Client: The target is a bacterial addiction module antidote protein of the HigA family: MTEIVVRRDPSRPPTHPGELLRDDILPALGLSVQDAAGRLGVSRQALHRVTAGTAALTPEMAVRIGKLTGRGGALLLRMQMAHDLWQAERTVDVSAIATVEVAQRA

The starting design is an 89-residue minibinder: MSWSELVEEMEREIRDAGLRVEVYWPGDEENNIAASVIAIDPELGEVIRIGVNDVEEQVTIRFPSDLSDEDALRAIEEIVRLADRYLEN

Predicted starting complex, target first:
């Protein structure tokens, strides 16, 4: 069995889940941002900020979208986590924190 | 290129190779696979399995090491190129 893996360069930021929502999910449902916001029970501005990548896709929003699509919200929330972790690793100053040495578990 | 466009193009390449295609949404939640795209030969069964992992942003393509069908091998090469474009490499 041969396996080929094509990967994102880790120096590039992960895709914000709002981009997937804007470019793939909503078009597949035939919904504009305005239509989706109405169905989700959120303001158009709140949803627009998520699709623009300027606001986090929160767990509440993930649940609402997951109900709308019928596919749950776990993937979107995991994408948001990966995006936020990548950003935090590049912006949070940890130079004053020493790593505690512990024996590795087997 | 969007995730949906990637899948549509992969389906086209598989069909052009004379293979049947199945798409599963979600593909494999345990492994963060958002979609699985599977090429099926009527006699050999599954000959190409593609996993799209949107969390880690990678595309995995699996096939038998002894695959000799030239049309299937060409489809794999094109799928790799499509994955590169999707990931913007």

Where do they meet?

Consultant: Binder residues 57 to 63 form a strand that pairs with the target's backbone at T2, I4, V6 and R8. Beside it, the binder's second helix covers target I4 and V6. Its first helix and loops reach target L20, D23, D24, R71, R78 and M79. All structures and outcomes here are computed predictions, not measurements.

Client: Take the best design so far as the parent sequence each time. Is I61L+L87I predicted to be the better binder?

Consultant: No, predicted worse. In the parent sequence, strand residue I61 rests on target I4, and helix residue L87 on target V6 and R7. The variant has no reliable docked position, and neither swap can be blamed alone.

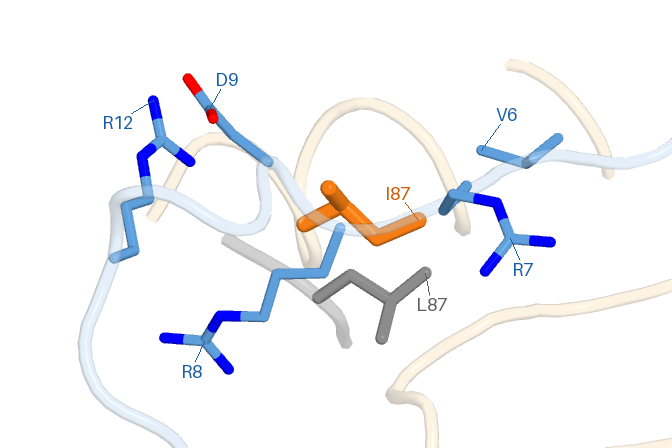
L87I near target V6, R7 and R12, with the old side chain gray, the new one orange and target residues blue. The close-ups each come from a single predicted structure, whose polar contacts are dashed; the text counts only contacts that most of the models share.

Client: S2E+W25D: keep or toss, binding-wise?

Consultant: Toss; predicted binding worsens. Binder loop residues S2 and W25 touch target D23 and R71 respectively, and after the swaps no convincing complex emerges. Added negative charge near target D23 and D24 may contribute, as may losing the aromatic ring.

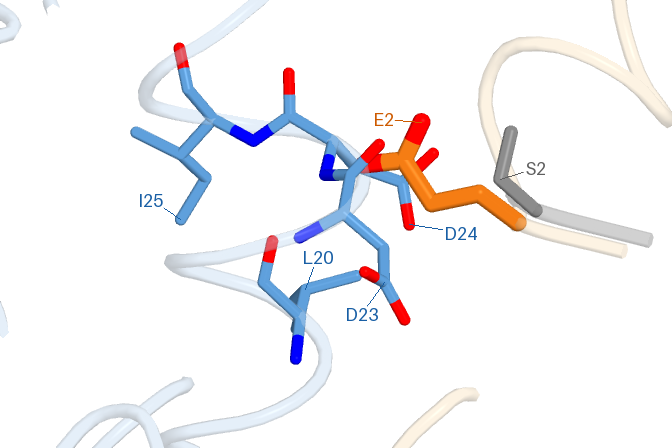
S2E overlaid on the parent's pose, near target L20, D23 and D24.

Client: Does R62Y hold on to the target more tightly?

Consultant: Seemingly not; its modelled grip stays similar. This strand position trades a salt bridge to target E3 for a hydrogen bond, and binder P64 picks up contact with target M1.

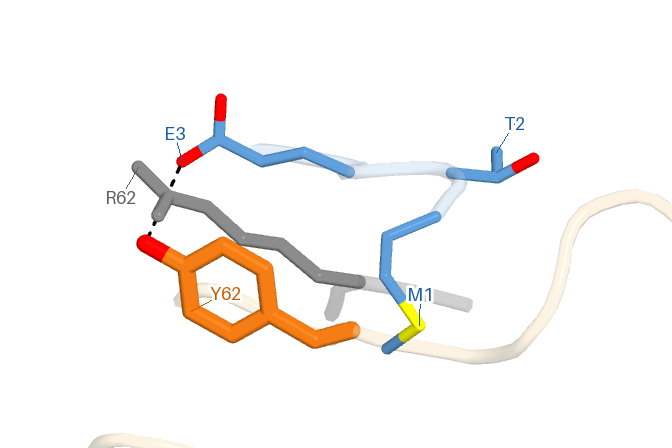
R62Y beside target M1, T2 and E3.

Client: Does V59M+S65M strengthen the binder's hold?

Consultant: No, predicted binding gets weaker. Binder V59 pairs backbones with target V6, while S65, just past the strand, hydrogen-bonds to target M1 and T2. The variant cannot be placed with confidence, leaving the cause unclear.

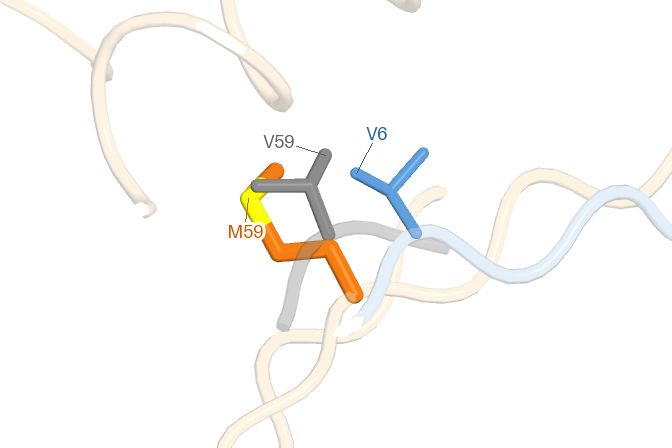
V59M beside target V6.

Client: Is E57I the better binder here?

Consultant: No, predicted worse. Binder E57 pairs backbones with target R8, forms salt bridges with R8 and R12, and hydrogen-bonds to T15. Isoleucine yields no dependable bound structure; perhaps its bulky, branched side chain fits this polar corner poorly.

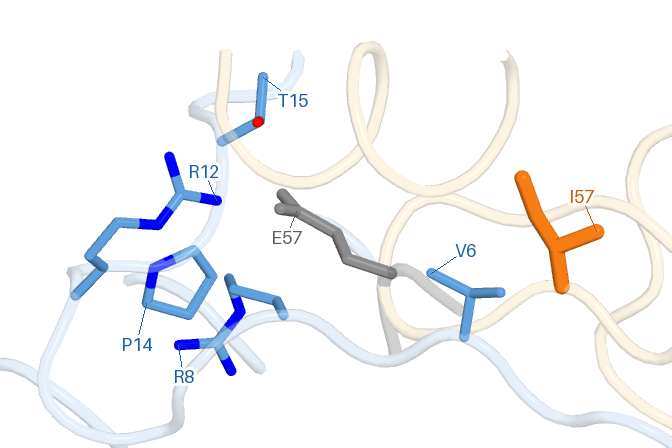
E57I overlaid on the parent's pose, near target R8, R12, P14 and T15.

Client: Keep or toss N32G+E88N?

Consultant: Either; predicted binding is about unchanged. Binder loop position 32 loses its hydrogen bond to target R78. Helix position 88, which only grazes target R12 as glutamate, now hydrogen-bonds to R12 and the backbone of R7 and D9. The parent sequence stays.

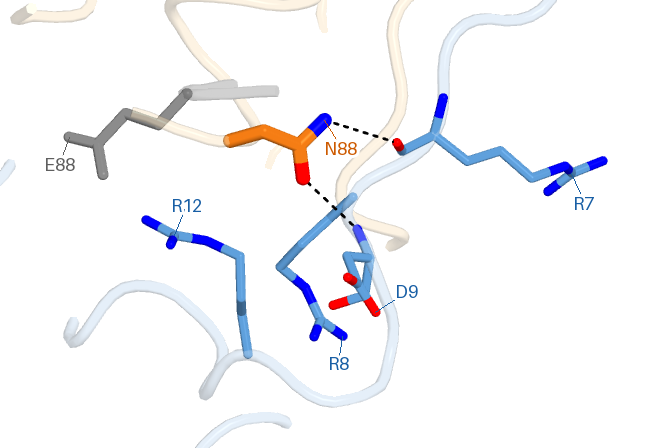
E88N beside target R7, R8, D9 and R12.

Client: Does V59W grip more tightly?

Consultant: Seemingly not; the computed grip is similar. Tryptophan keeps valine's backbone pairing with target V6, and its larger side chain adds no steady contact.

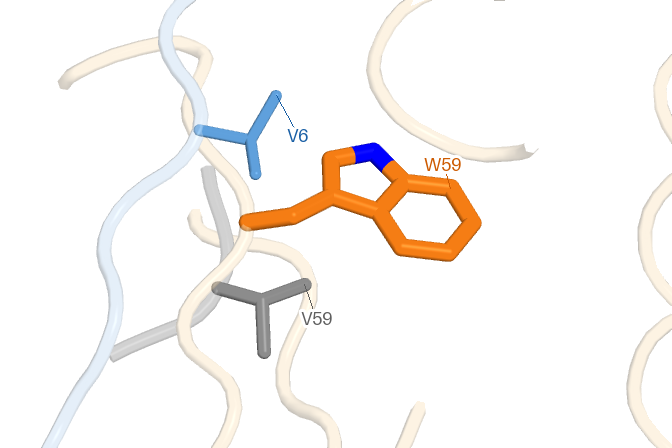
V59W beside target V6.

Client: Does S2H strengthen binding?

Consultant: No, predicted binding stays roughly where it is. Histidine still touches target D23 and adds hydrogen bonds to D23 and D24. Losses may offset this: binder W3 and S4 each give up a contact with target D24, and binder D54 leaves target M79.

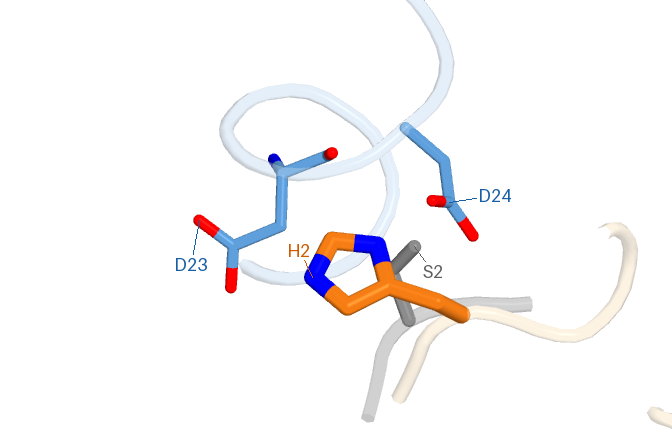
S2H beside target D23 and D24.

Client: Is S65L the better binder?

Consultant: No, predicted comparable. Leucine gives up serine's hydrogen bonds to target M1 and T2 and only brushes them, suggesting those bonds are dispensable.

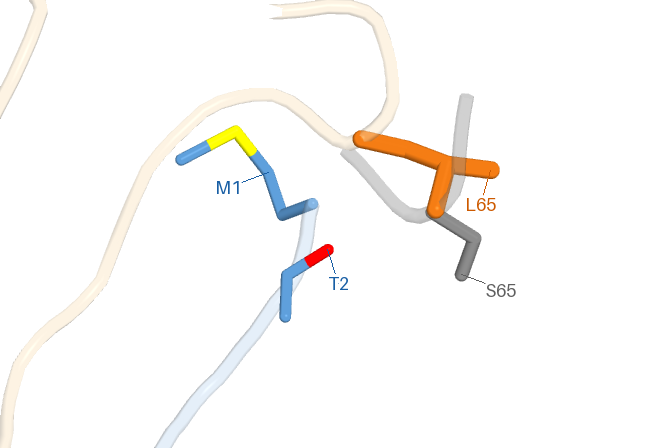
S65L beside target M1 and T2.

Client: I61L+A83L: keep or toss?

Consultant: Toss; binding is expected to worsen. Binder I61 and A83 sit against target I4 and V6 respectively, and the variant finds no credible placement. Leucine may crowd this junction of strand and helix. Both designs containing I61L fare worse, but neither isolates it.

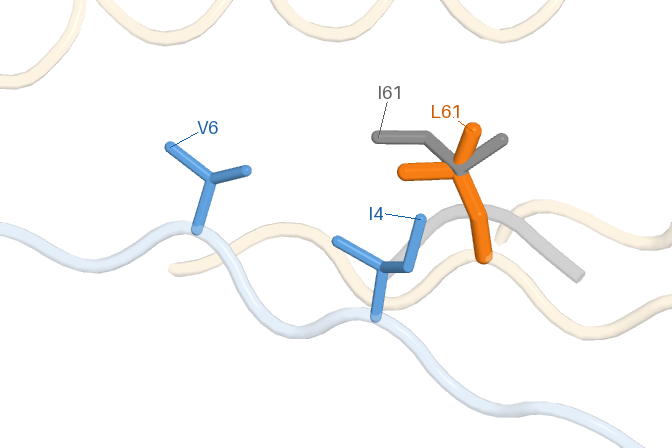
I61L beside target I4 and V6.

Client: Does E5H hold on more tightly?

Consultant: Seemingly not; the predicted hold is similar. Neither residue at this first-helix position steadily touches the target, though binder V55 gains contact with target L75.

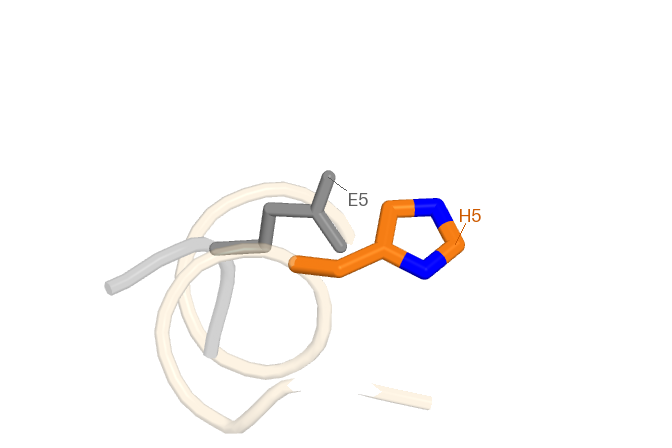
E5H, with no target residue close enough to draw.

Client: Does N32Y strengthen the hold?

Consultant: No, modelled binding hardly moves. Tyrosine hydrogen-bonds to target R78 as asparagine does and also lies against it, without evident benefit.

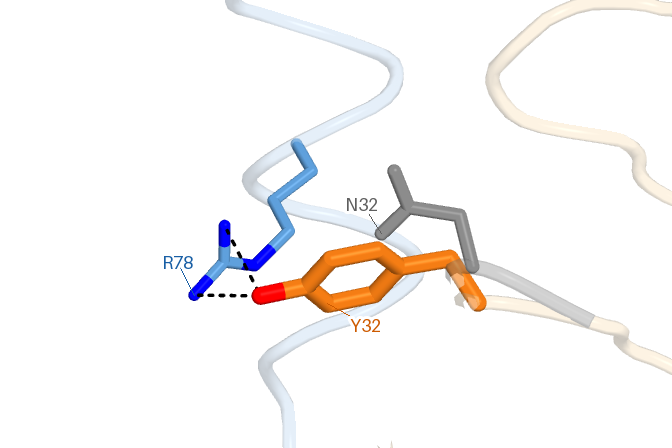
N32Y beside target R78.

Client: Is R62L predicted to bind better?

Consultant: No, predicted comparable. Leucine loses the salt bridge but touches target E3 and M1. Binder P64 also meets target M1, and binder N89 bonds to the backbone of target D9. Positive charge at 62 appears optional.

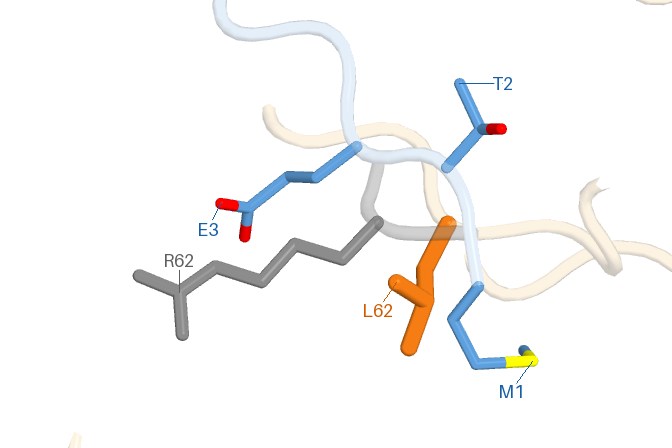
R62L beside target M1, T2 and E3.

Client: Keep or toss W25Y?

Consultant: Either; expected binding is much the same. Tyrosine lies against target R71 as tryptophan does, so a smaller ring seems sufficient. Binder N89 gains a hydrogen bond to target D9, while binder W3 leaves target D24.

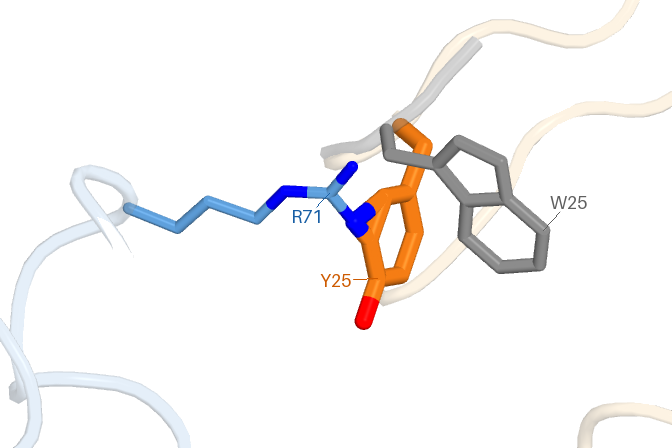
W25Y beside target R71.

Client: Does S65A hold the target more tightly?

Consultant: Seemingly not; its computed grip stays similar. Like leucine, alanine drops the hydrogen bonds to target M1 and T2 at little apparent cost. The parent sequence is still the starting design.

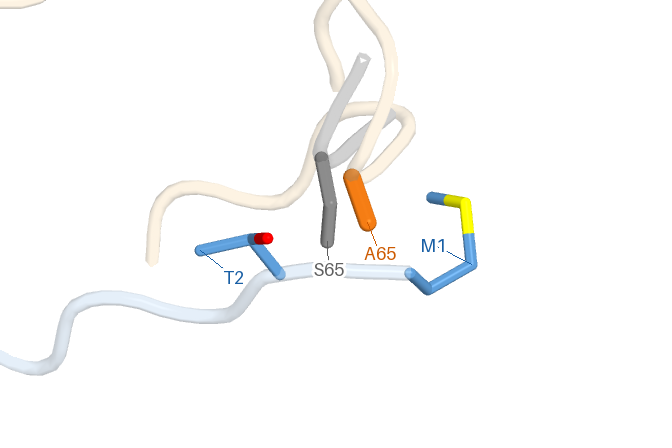
S65A beside target M1 and T2.

Client: Does E57G+E88N strengthen binding?

Consultant: Yes, predicted binding strengthens greatly, and this becomes the parent sequence. Binder G57 keeps the backbone pairing with target R8 but sheds glutamate's salt bridges and its contacts with target P14 and T15. Binder N88 hydrogen-bonds to the backbone of target R7 and D9, rests against R8 and R12, and bonds to R12 through its own backbone. Elsewhere, binder E29 gains contact with target L75, while binder S4 and L87 each lose a hydrogen bond.

Glycine may leave room for the target's loop to settle against the asparagine. Still, E88N brings no gain alongside N32G, and E57G never appears alone, so the credit belongs to the pair.

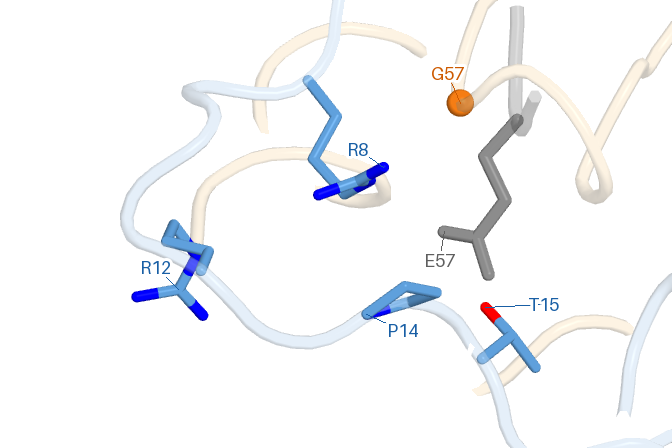
E57G beside target R8, R12, P14 and T15.

Client: Is W3L the better binder on that background?

Consultant: Yes, predicted better, and it is carried forward. Tryptophan at this first-helix position touches target L20 and D24, whereas leucine touches only L20. Binder S4 gains hydrogen bonds to target D24, though binder D54 loses contact with target T15. The smaller hydrophobic side chain may let the start of the helix sit better against the aspartate.

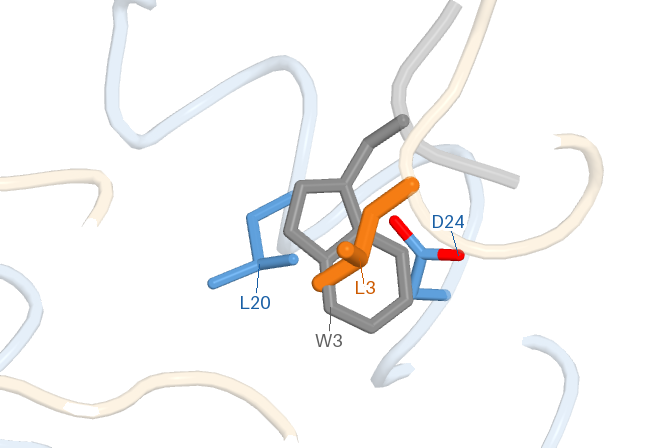
W3L beside target L20 and D24.

Client: N32G as a single swap: keep or toss?

Consultant: Either; predicted binding is essentially unaffected, so the parent sequence retains N32. Glycine loses the hydrogen bond to target R78, but the backbone of binder E30 forms one, perhaps compensating.

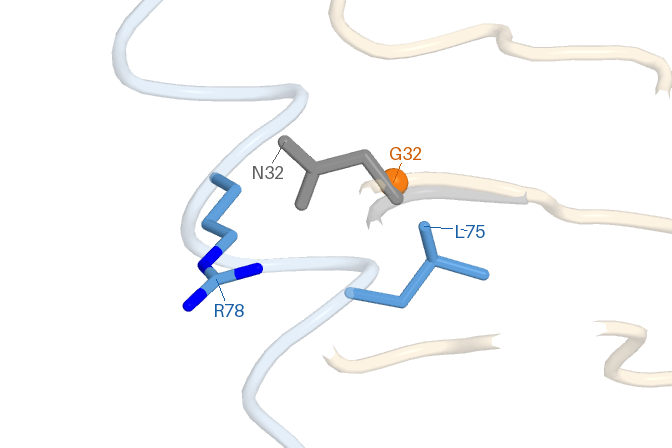
N32G beside target L75 and R78.

Client: Does D54L strengthen the binder's hold?

Consultant: Yes, it is predicted to strengthen binding, and it joins the parent sequence. Aspartate in this loop touches target M79, while leucine reaches both M79 and L20. A nonpolar side chain probably suits that greasy patch better than a charge does, even though binder E29 loses a hydrogen bond to target A74.

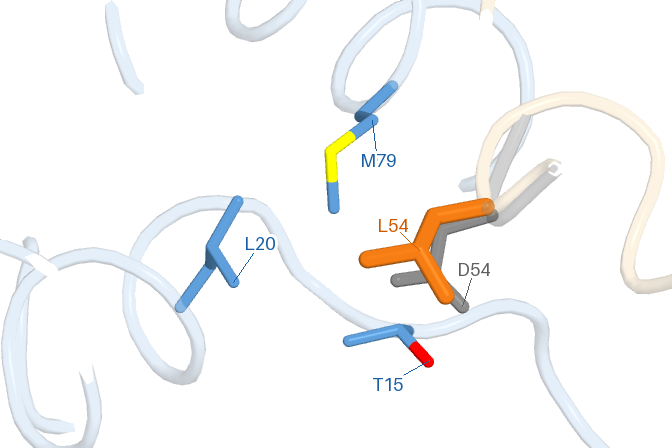
D54L beside target T15, L20 and M79.

Client: Which design is best overall?

Consultant: W3L+D54L+E57G+E88N, predicted to bind far better than the start, with a confidently modelled interface: MSLSELVEEMEREIRDAGLRVEVYWPGDEENNIAASVIAIDPELGEVIRIGVNLVEGQVTIRFPSDLSDEDALRAIEEIVRLADRYLNN

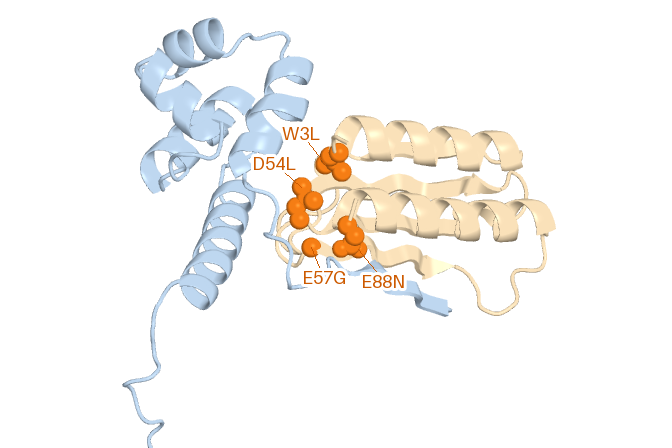
The whole final complex, with the target pale blue, the binder pale orange and the side chains that differ from the start as orange spheres.

Client: So what does this target want from a binder?

Consultant: The predictions favor a strand whose positions 57, 59, 61 and 63 pair with the backbone of target R8, V6, I4 and T2, with nonpolar binder F63, V80, A83 and L87 covering target I4 and V6. They favor leucines at binder 3 and 54 against the target's L20 and M79 patch, serine at 4 bonding to target D24, and glycine at 57 together with asparagine at 88 along the target's R7 to R12 stretch.

Either aromatic tried serves at binder 25, and positions 5, 32, 62 and 65 tolerate their single swaps, so an extra hydrogen bond or salt bridge need not improve predicted binding. The predictions argue against isoleucine at 57 and against the pairs S2E+W25D, V59M+S65M, I61L+L87I and I61L+A83L, whose individual contributions remain unresolved.